# Designing a nanobody against a Coriobacteriia acetyltransferase

The target is an acetyltransferase from Coriobacteriia, possibly a single domain of the full protein.

Target sequence: MAFCVEDIELGDDTSLLAELVACWRASVEATHTFLTPDDIERIAGYVPGAIASVAHLTVCRDESDQVAGFIGVDGAMIEMLFIHPSLRGCGLGPLLLDHAISEHGVTLVDVNEQNEQAVGFYEHCGFEVFDRSATDAMGDPFPILHMHLPRQHEIATD

The binder is a 116-residue nanobody, numbered sequentially rather than by an antibody scheme.

Starting sequence: QLQLVESGGGLVQAGGSLRLSCTASGSALRLGWFRQGPGKEREFVAYIRLFFMSIYYADSVKGRFTISRDNAKNTLYLQMNSLKSEDTAVYYCAARGYGSKDWNVWGKGTRVTVSS

Modelled complex:
Amino acid sequence: MAFCVEDIELGDDTSLLAELVACWRASVEATHTFLTPDDIERIAGYVPGAIASVAHLTVCRDESDQVAGFIGVDGAMIEMLFIHPSLRGCGLGPLLLDHAISEHGVTLVDVNEQNEQAVGFYEHCGFEVFDRSATDAMGDPFPILHMHLPRQHEIATD
Amino acid sequence: QLQLVESGGGLVQAGGSLRLSCTASGSALRLGWFRQGPGKEREFVAYIRLFFMSIYYADSVKGRFTISRDNAKNTLYLQMNSLKSEDTAVYYCAARGYGSKDWNVWGKGTRVTVSS
């Protein structure tokens, strides 16, 4: 199966933005079972703006030209990484992450602790937990793991 | 258009506490605090990511400062405890607005002076 990976300048492309929002919604409804529907709708209010505002937006499309996933990066931080649930298990997560690491210098990600599959994914890709927040920034009971990718040129004396 | 208004600065004894407030007139991707001490460059203090709701601190303030947000009031707080003379600075609320890739909205700042 062939997937096209491309860095995108979103601009005023409202059609692509709508596709990315739909991919986000399908993904979180399938993977974030700890969120209520009301939680998802509250977050949905931020999603279009967040996608439009990342420094580097990389989109992956399948052979039918459908959005299969995307990753958004700011500085060294993954702001977002979402894979359409119909295409899980096809290696799209590692594909997008490797692109962000090699092309955009990503070393940091935050993951909801309750999202065990995402935690396992980032650990498998070499990320390590270095800190934990017991709640999110609103004080809601959604613990966050802060993970980093150790740099190869740094001396690991610990 | 997003505007940021800081308040809560003042004079405080070393070891004391102070709470800064920043009221935002709109929405942003990130909200945070920066500071500029006498003769120094502006430096990062703390910020909140609003999409993922996570928090980051500069090493120099970890354990002493707490950033938080009141969503109903659209207000960002910085609780500063165990203040040191090195914390003397003008503190700026800053935002990364939607559609921007940089910290592009800044308040006018609020002055904090920590006396020995």
């Amino acid at each position: 199966m062939a997937f096209c990976v491309e860095d995108i300048e979103l601009g005023d492309d409202t059609s692509l933005l709508a596709e990315l929002v739909a991919c986000w919604r399908a993904s979180v409804e399938a993977t974030h079972t700890f969120l209520t529907p009301d939680d998802i709708e509250r977050i949905a209010g931020y999603v279009p703006g967040a996608i439009a505002s990342v420094a580097h937006l990389t989109v992956c499309r399948d052979e039918s030209d459908q959005v299969a996933g995307f990753i958004g990066v700011d500085g060294a931080m993954i702001e977002m990484l979402f894979i359409h649930p119909s295409l899980r298990g096809c290696g799209l997560g590692p594909l997008l992450l490797d692109h962000a690491i090699s092309e955009h210098g990503v070393t940091l990600v935050d993951v909801n602790e309750q999202n065990e599959q995402a935690v396992g994914f980032y650990e498998h890709c070499g990320f390590e937990v270095f800190d934990r927040s017991a709640t999110d920034a609103m004080g809601d009971p959604f613990p966050i793991l802060h993970m980093h990718l150790p740099r190869q040129h740094e001396i690991a004396t610990d | 258009q997003l505007q940021l208004v800081e308040s809560g600065g003042g004079l405080v004894q070393a070891g004391g506490s102070l709470r800064l407030s920043c009221t935002a007139s709109g929405s942003a991707l990130r909200l945070g605090w920066f500071r500029q001490g006498p003769g120094k460059e502006r430096e990062f203090v703390a910020y909140i990511r609003l999409f993922f709701m996570s928090i980051y601190y500069a090493d120099s303030v970890k354990g002493r400062f707490t950033i938080s947000r009141d969503n109903a009031k659209n207000t960002l707080y910085l609780q500063m405890n165990s203040l040191k003379s090195e914390d003397t600075a003008v503190y700026y609320c800053a935002a990364r607005g939607y559609g921007s890739k940089d910290w592009n909205v800044w308040g006018k700042g609020t002055r904090v002076t920590v006396s020995s």

The site on the target spans a helical face running through Y46, A50 and S53, strands bearing the acidic D74, E79 and D110, and a loop from T135 to M138. Every structure and change in binding described here is a computed prediction, and none has been measured. Each variant is made from, and compared with, the best design so far, called the template.

## The helical face and neighboring acids

Problem: What happens to binding when the binder carries L29V?

Solution: Predicted binding improves. Binder L29 rests against target A50 and S53, whereas the shorter valine meets target G49 and S53. Binder L50 and M53 also gain contact with target Y46, and binder R69 forms a backbone hydrogen bond with target A137. The smaller side chain may let the nanobody settle more closely. This variant becomes the template.

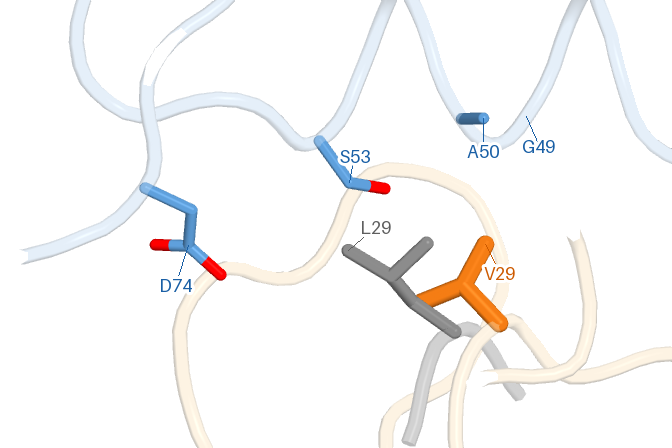
L29V beside target G49, A50, S53 and D74, with the old side chain gray, the new one orange and target residues blue. These views use one predicted model apiece and draw its polar contacts as dashes; the text counts only contacts that most of the models share.

Problem: Should R30G/R96Y/Y98L be considered a gain-of-binding variant?

Solution: No, it is predicted to lose heavily, and no reliable complex emerges. In the template, binder R30 forms salt bridges with target D74 and E79, and binder R96 also pairs with target D74. Removing both positive charges is a plausible cause. The template stays.

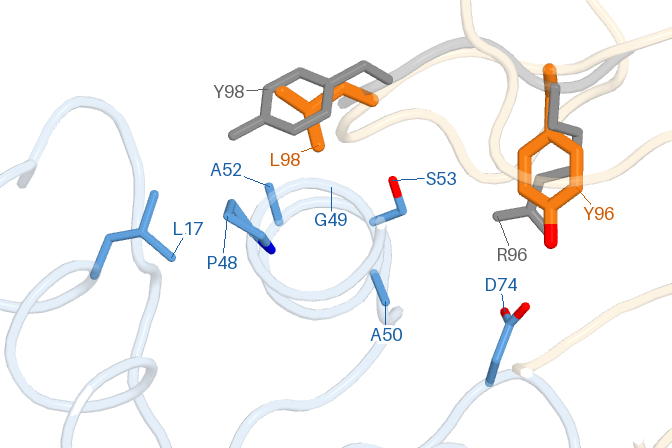
Y98L and R96Y, laid onto the template's pose, near target G49, S53 and D74.

## Between the helical face and the loop

Problem: Suppose V29L/L50F/M53G is introduced. What happens to binding?

Solution: Modelled binding decreases sharply, and the binder's placement becomes uncertain. Binder M53 had spanned target Y46 and loop residues D136 to M138, with a backbone hydrogen bond to target A137. Glycine removes that side chain and may loosen the backbone, though the other substitutions could contribute.

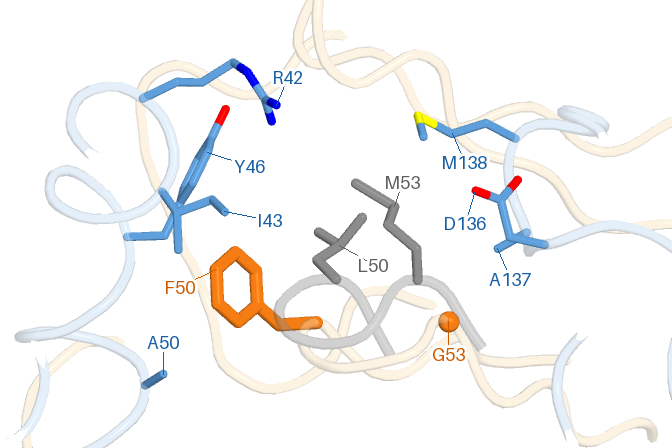
M53G and L50F near target Y46, D136, A137 and M138.

Problem: Could A28F/V29L/M53G weaken the interaction?

Solution: Yes, it is expected to weaken it greatly, leaving no dependable structure. Binder A28 only grazes target Y46 in the template. This variant shares V29L/M53G with the previous one, and since the starting design accommodates L29, suspicion falls mainly on the glycine.

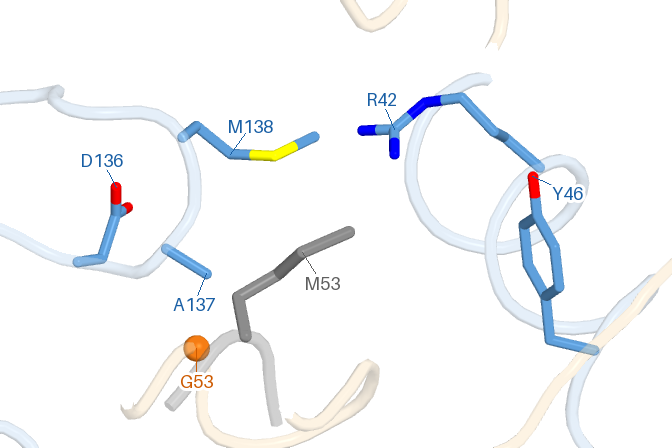
M53G near target R42, Y46 and D136 to M138.

Problem: Assess whether A28L/R30Y/K101L is likely to gain or lose affinity.

Solution: It is predicted to lose much affinity, with no clear binding mode. Tyrosine cannot replace the salt bridges from binder R30 to target D74 and E79, and leucine cannot reproduce the hydrogen bond from binder K101 to the backbone of target V54. Either loss could matter.

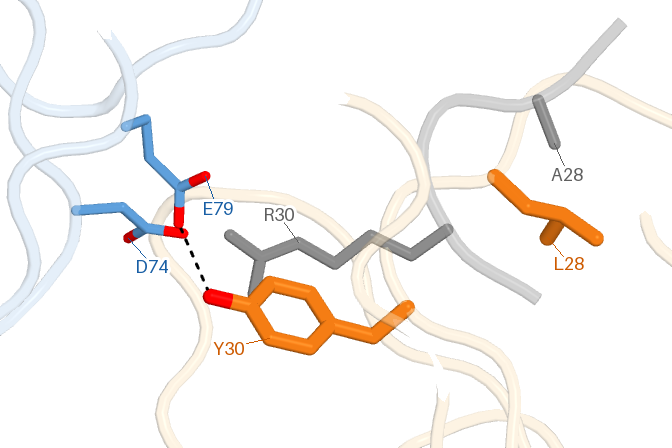
R30Y and A28L with target D74 and E79.

Problem: What happens to binding when the binder carries M53H/Y98M/G99Q?

Solution: Predicted binding deteriorates severely, and the new contacts cannot be trusted. Histidine is stiffer and more polar than the methionine lying against the target loop. Binder Y98 had touched target G49, and binder G99 had made a backbone hydrogen bond to target S53, which added bulk might disturb.

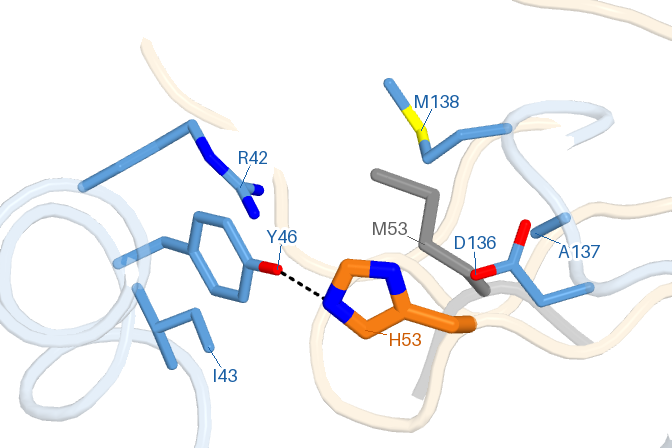
M53H near target Y46 and D136 to M138.

Problem: Should F51V/M53V/I55V be considered a gain-of-binding variant?

Solution: No, computed binding falls steeply, without a convincing pose. Binder F51 had nestled among target I43, Y46, V47, A50 and F82, while binder M53 and I55 both touched target A137. Three short, branched valines may fit these surfaces poorly.

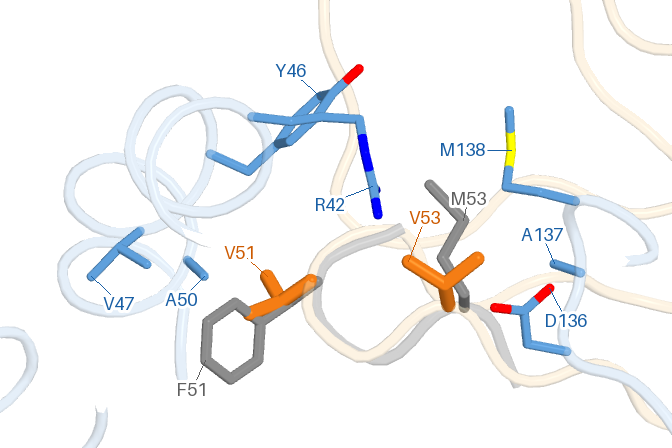
F51V and M53V near target Y46, V47, A50 and A137.

## The strands and their flanks

Problem: Suppose F51V/Y56F/Y98K is introduced. What happens to binding?

Solution: Binding is predicted to decrease greatly, and the complex is poorly defined. Besides shrinking binder F51, this removes the hydroxyl with which binder Y56 can hydrogen-bond to target D110, and puts a positive charge near target G49. The three effects cannot be separated.

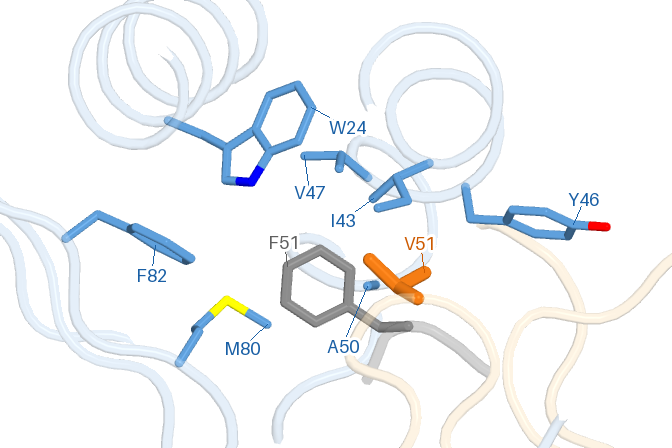
F51V among target I43, Y46, V47, A50 and F82.

Problem: Could R30K/F52W/M53V weaken the interaction?

Solution: Yes, a large loss is predicted, with no settled orientation. Lysine preserves the charge facing target D74 and E79, so the other substitutions look more suspect. Tryptophan may crowd target D110, V111, N112 and I144, where binder F52 sat, and valine again shortens the side chain facing the loop.

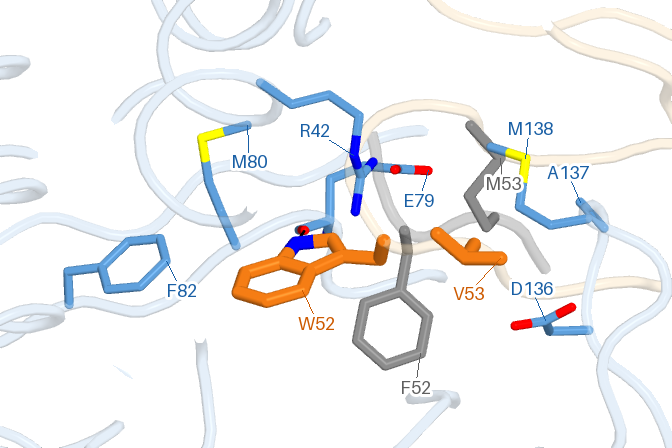
M53V and F52W near target E79, M80, F82 and D136 to M138.

Problem: Assess whether V29L/Y56N/Y98L is likely to gain or lose affinity.

Solution: Expect a large loss of affinity, with no trustworthy placement. The variant reverses the helpful L29V and alters a contact with target G49. Asparagine may also be too short to reach target M77 and D110 as binder Y56 does. The template still carries only L29V.

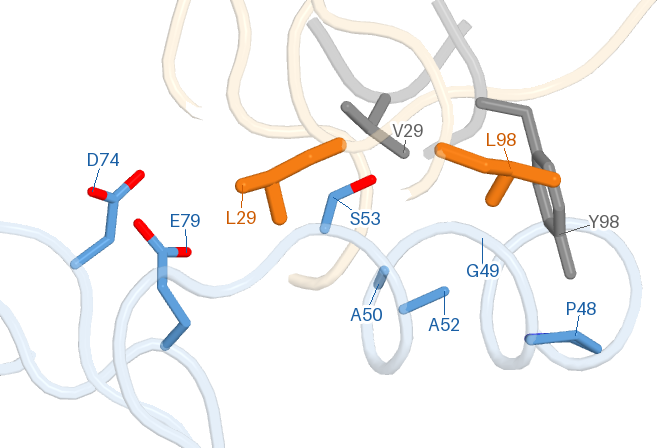
V29L and Y98L near target G49, A50 and S53.

## The loop and the surface around target Y46

Problem: What happens to binding when the binder carries F51L/M53L/Y98D?

Solution: Modelled binding improves. Binder L51 keeps only target Y46 among the phenylalanine's partners. Binder L53 gives up target Y46 but retains the loop packing and backbone bond, and binder D98 still touches target G49. Binder S54 gains packing against target D110, while binder F52 withdraws from target D110, V111 and I144. These sparser contacts do not explain the gain. All three substitutions enter the template.

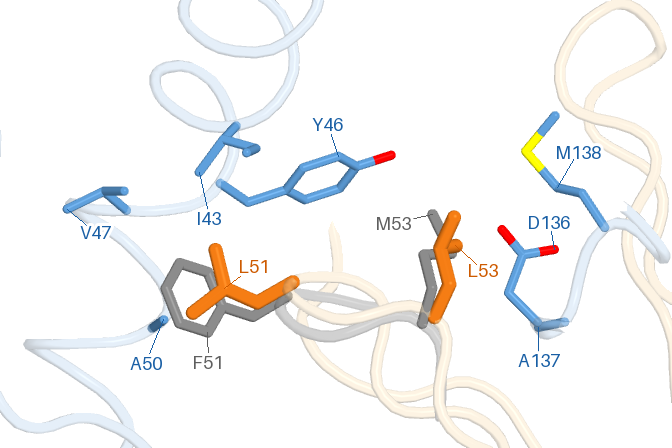
F51L and M53L near target Y46, V47 and D136 to M138.

Problem: Should I48L/F52R/L53R be considered a gain-of-binding variant?

Solution: No, it loses predicted binding. Binder L48 still touches target A137, and binder R52 bonds to the backbone of target D110, where phenylalanine made little contact. Binder R53 adds salt bridges to target D136 and D140 but approaches the positive target R42. Binder R49 and R69 lose their hydrogen bonds to the backbones of target E79 and A137, respectively, which may outweigh the gains. The template stays.

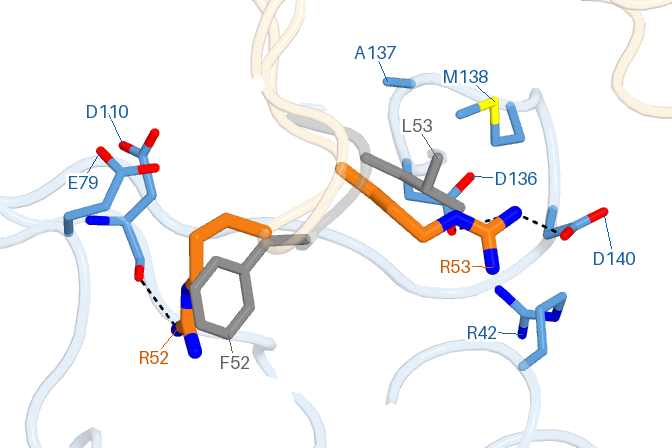
L53R and F52R near target R42, D110, D136 and D140.

Problem: Suppose L50M/L53R is introduced. What happens to binding?

Solution: Computed binding increases. Binder M50 keeps leucine's contact with target Y46 and also reaches target M138. Binder R53 makes the same contacts as in the previous variant, but the hydrogen bonds from binder R49 and R69 survive. That earlier loss may therefore stem from I48L or F52R, unless methionine is compensating here. Both substitutions are kept.

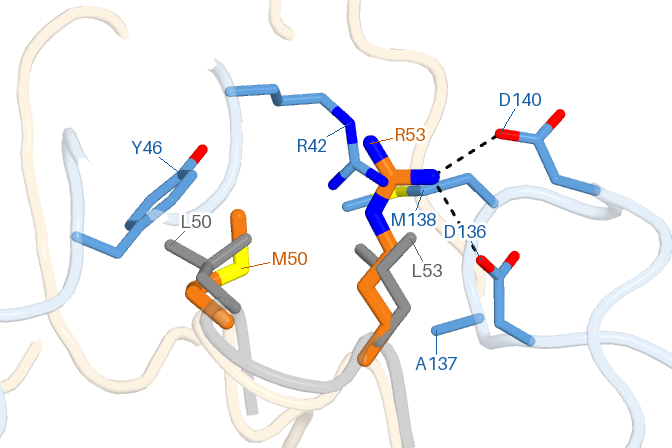
L53R and L50M near target R42, Y46, D136, M138 and D140.

## The rim, loop and acidic strands

Problem: Could A28F weaken the interaction?

Solution: Yes, it is predicted to weaken it greatly. Both alanine and phenylalanine merely brush target Y46. Elsewhere, binder R49 loses packing against target E79, as does binder S54 against target D110. An indirect shift is possible, but the local contacts do not account for so large a drop. The template is unchanged.

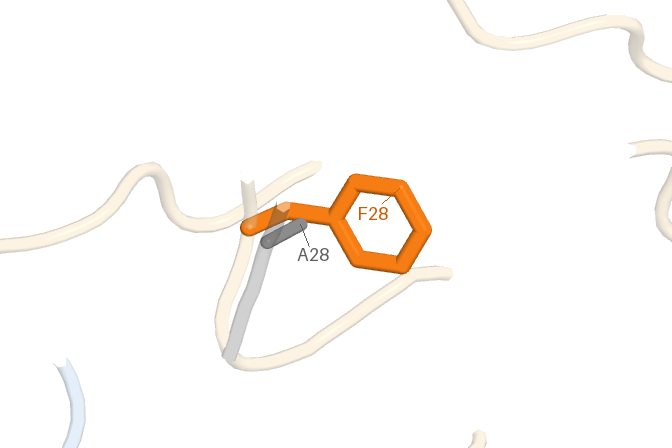
A28F, with no target residue near enough to be drawn.

Problem: Assess whether R30K/R53L/I55A is likely to gain or lose affinity.

Solution: It is predicted to gain affinity. Binder K30 preserves the salt bridges to target D74 and E79. Binder L53 gives up those to target D136 and D140, but keeps its hold on the loop and avoids repelling target R42, which may help. Binder A55 no longer reaches target A137, and contacts from binder R49 to target M77 and binder S54 to target D110 disappear, so the explanation is incomplete. This becomes the template.

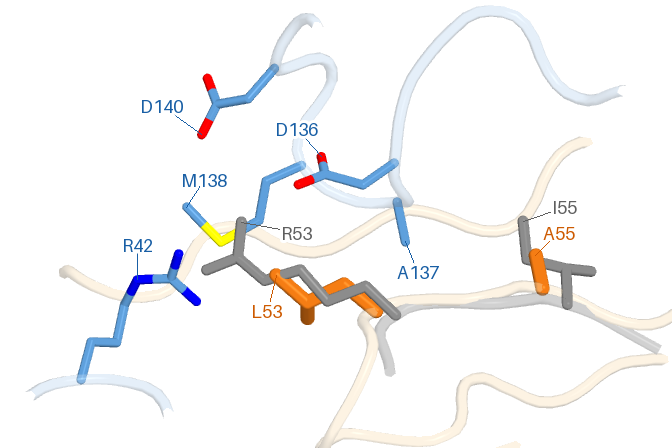
R53L and I55A near target R42, D136, A137 and D140.

Problem: What happens to binding when the binder carries A28F/L31I/F52L/A55M?

Solution: Predicted binding improves. Binder L52 lies against target D110 and I144, and binder M55 against target D136 and A137, where their predecessors hardly touched the target. This packing plausibly outweighs lost contacts from binder V29 to target S53 and binder R69 to target M138. Binder position 31 has no steady contact before or after, and binder F28 still only skims target Y46. A28F is harmful alone, so its effect is either offset or dependent on context. All four are carried forward.

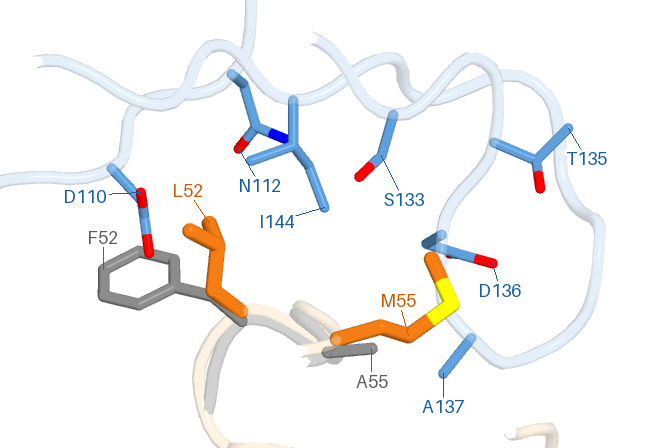
F52L and A55M near target D110, D136, A137 and I144.

Problem: Should Y56H be considered a gain-of-binding variant?

Solution: No, predicted binding is about level. Histidine keeps the hydrogen bond to target D110 but loses tyrosine's packing against target M77 and D110. Adjustments elsewhere, including a salt bridge from binder R49 to target D110, may compensate. The template keeps Y56.

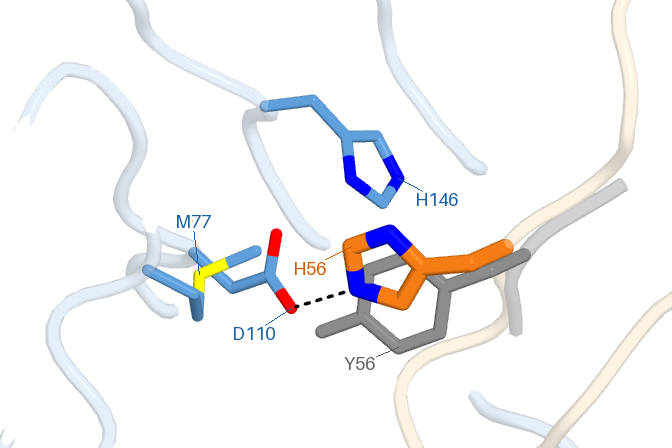
Y56H near target M77, D110 and H146.

## The whole interface

The best design carries A28F/L29V/R30K/L31I/L50M/F51L/F52L/M53L/I55M/Y98D. It is predicted to bind far better than the starting design, with a confidently modelled interface.

Final sequence: QLQLVESGGGLVQAGGSLRLSCTASGSFVKIGWFRQGPGKEREFVAYIRMLLLSMYYADSVKGRFTISRDNAKNTLYLQMNSLKSEDTAVYYCAARGDGSKDWNVWGKGTRVTVSS

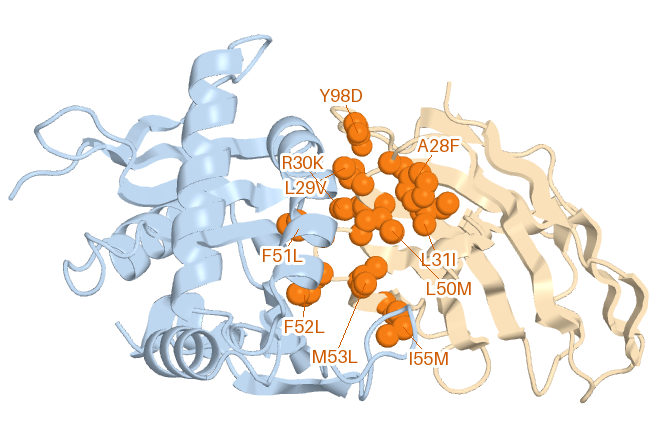
The final complex, with the target pale blue, the binder pale orange and side chains that differ from the start as orange spheres.

Facing the acidic strands, the predictions favor positive charge at binder positions 30, 49 and 96, paired with target D74 and E79. Either lysine or arginine serves at 30. Binder position 56 suits a hydrogen-bonding ring, tyrosine or histidine, directed at target D110.

Across the helical face and loop, they favor aliphatic side chains and methionine on the binder: valine at 29, methionine at 50 and 55, and leucine at 51 to 53. Backbone hydrogen bonds tie binder positions 53 and 69 to target A137, and binder G99 to target S53. Only L29V shows its benefit in isolation, and the other retained substitutions succeed in groups.

The predictions argue against neutralizing binder positions 30 and 96, placing valine at 51, placing glycine, valine or histidine at 53, or using tryptophan or arginine at 52, although each warning comes from combined substitutions. Extra salt bridges do not guarantee a predicted gain, and bulk at the rim, as at binder position 28, needs checking in each new template.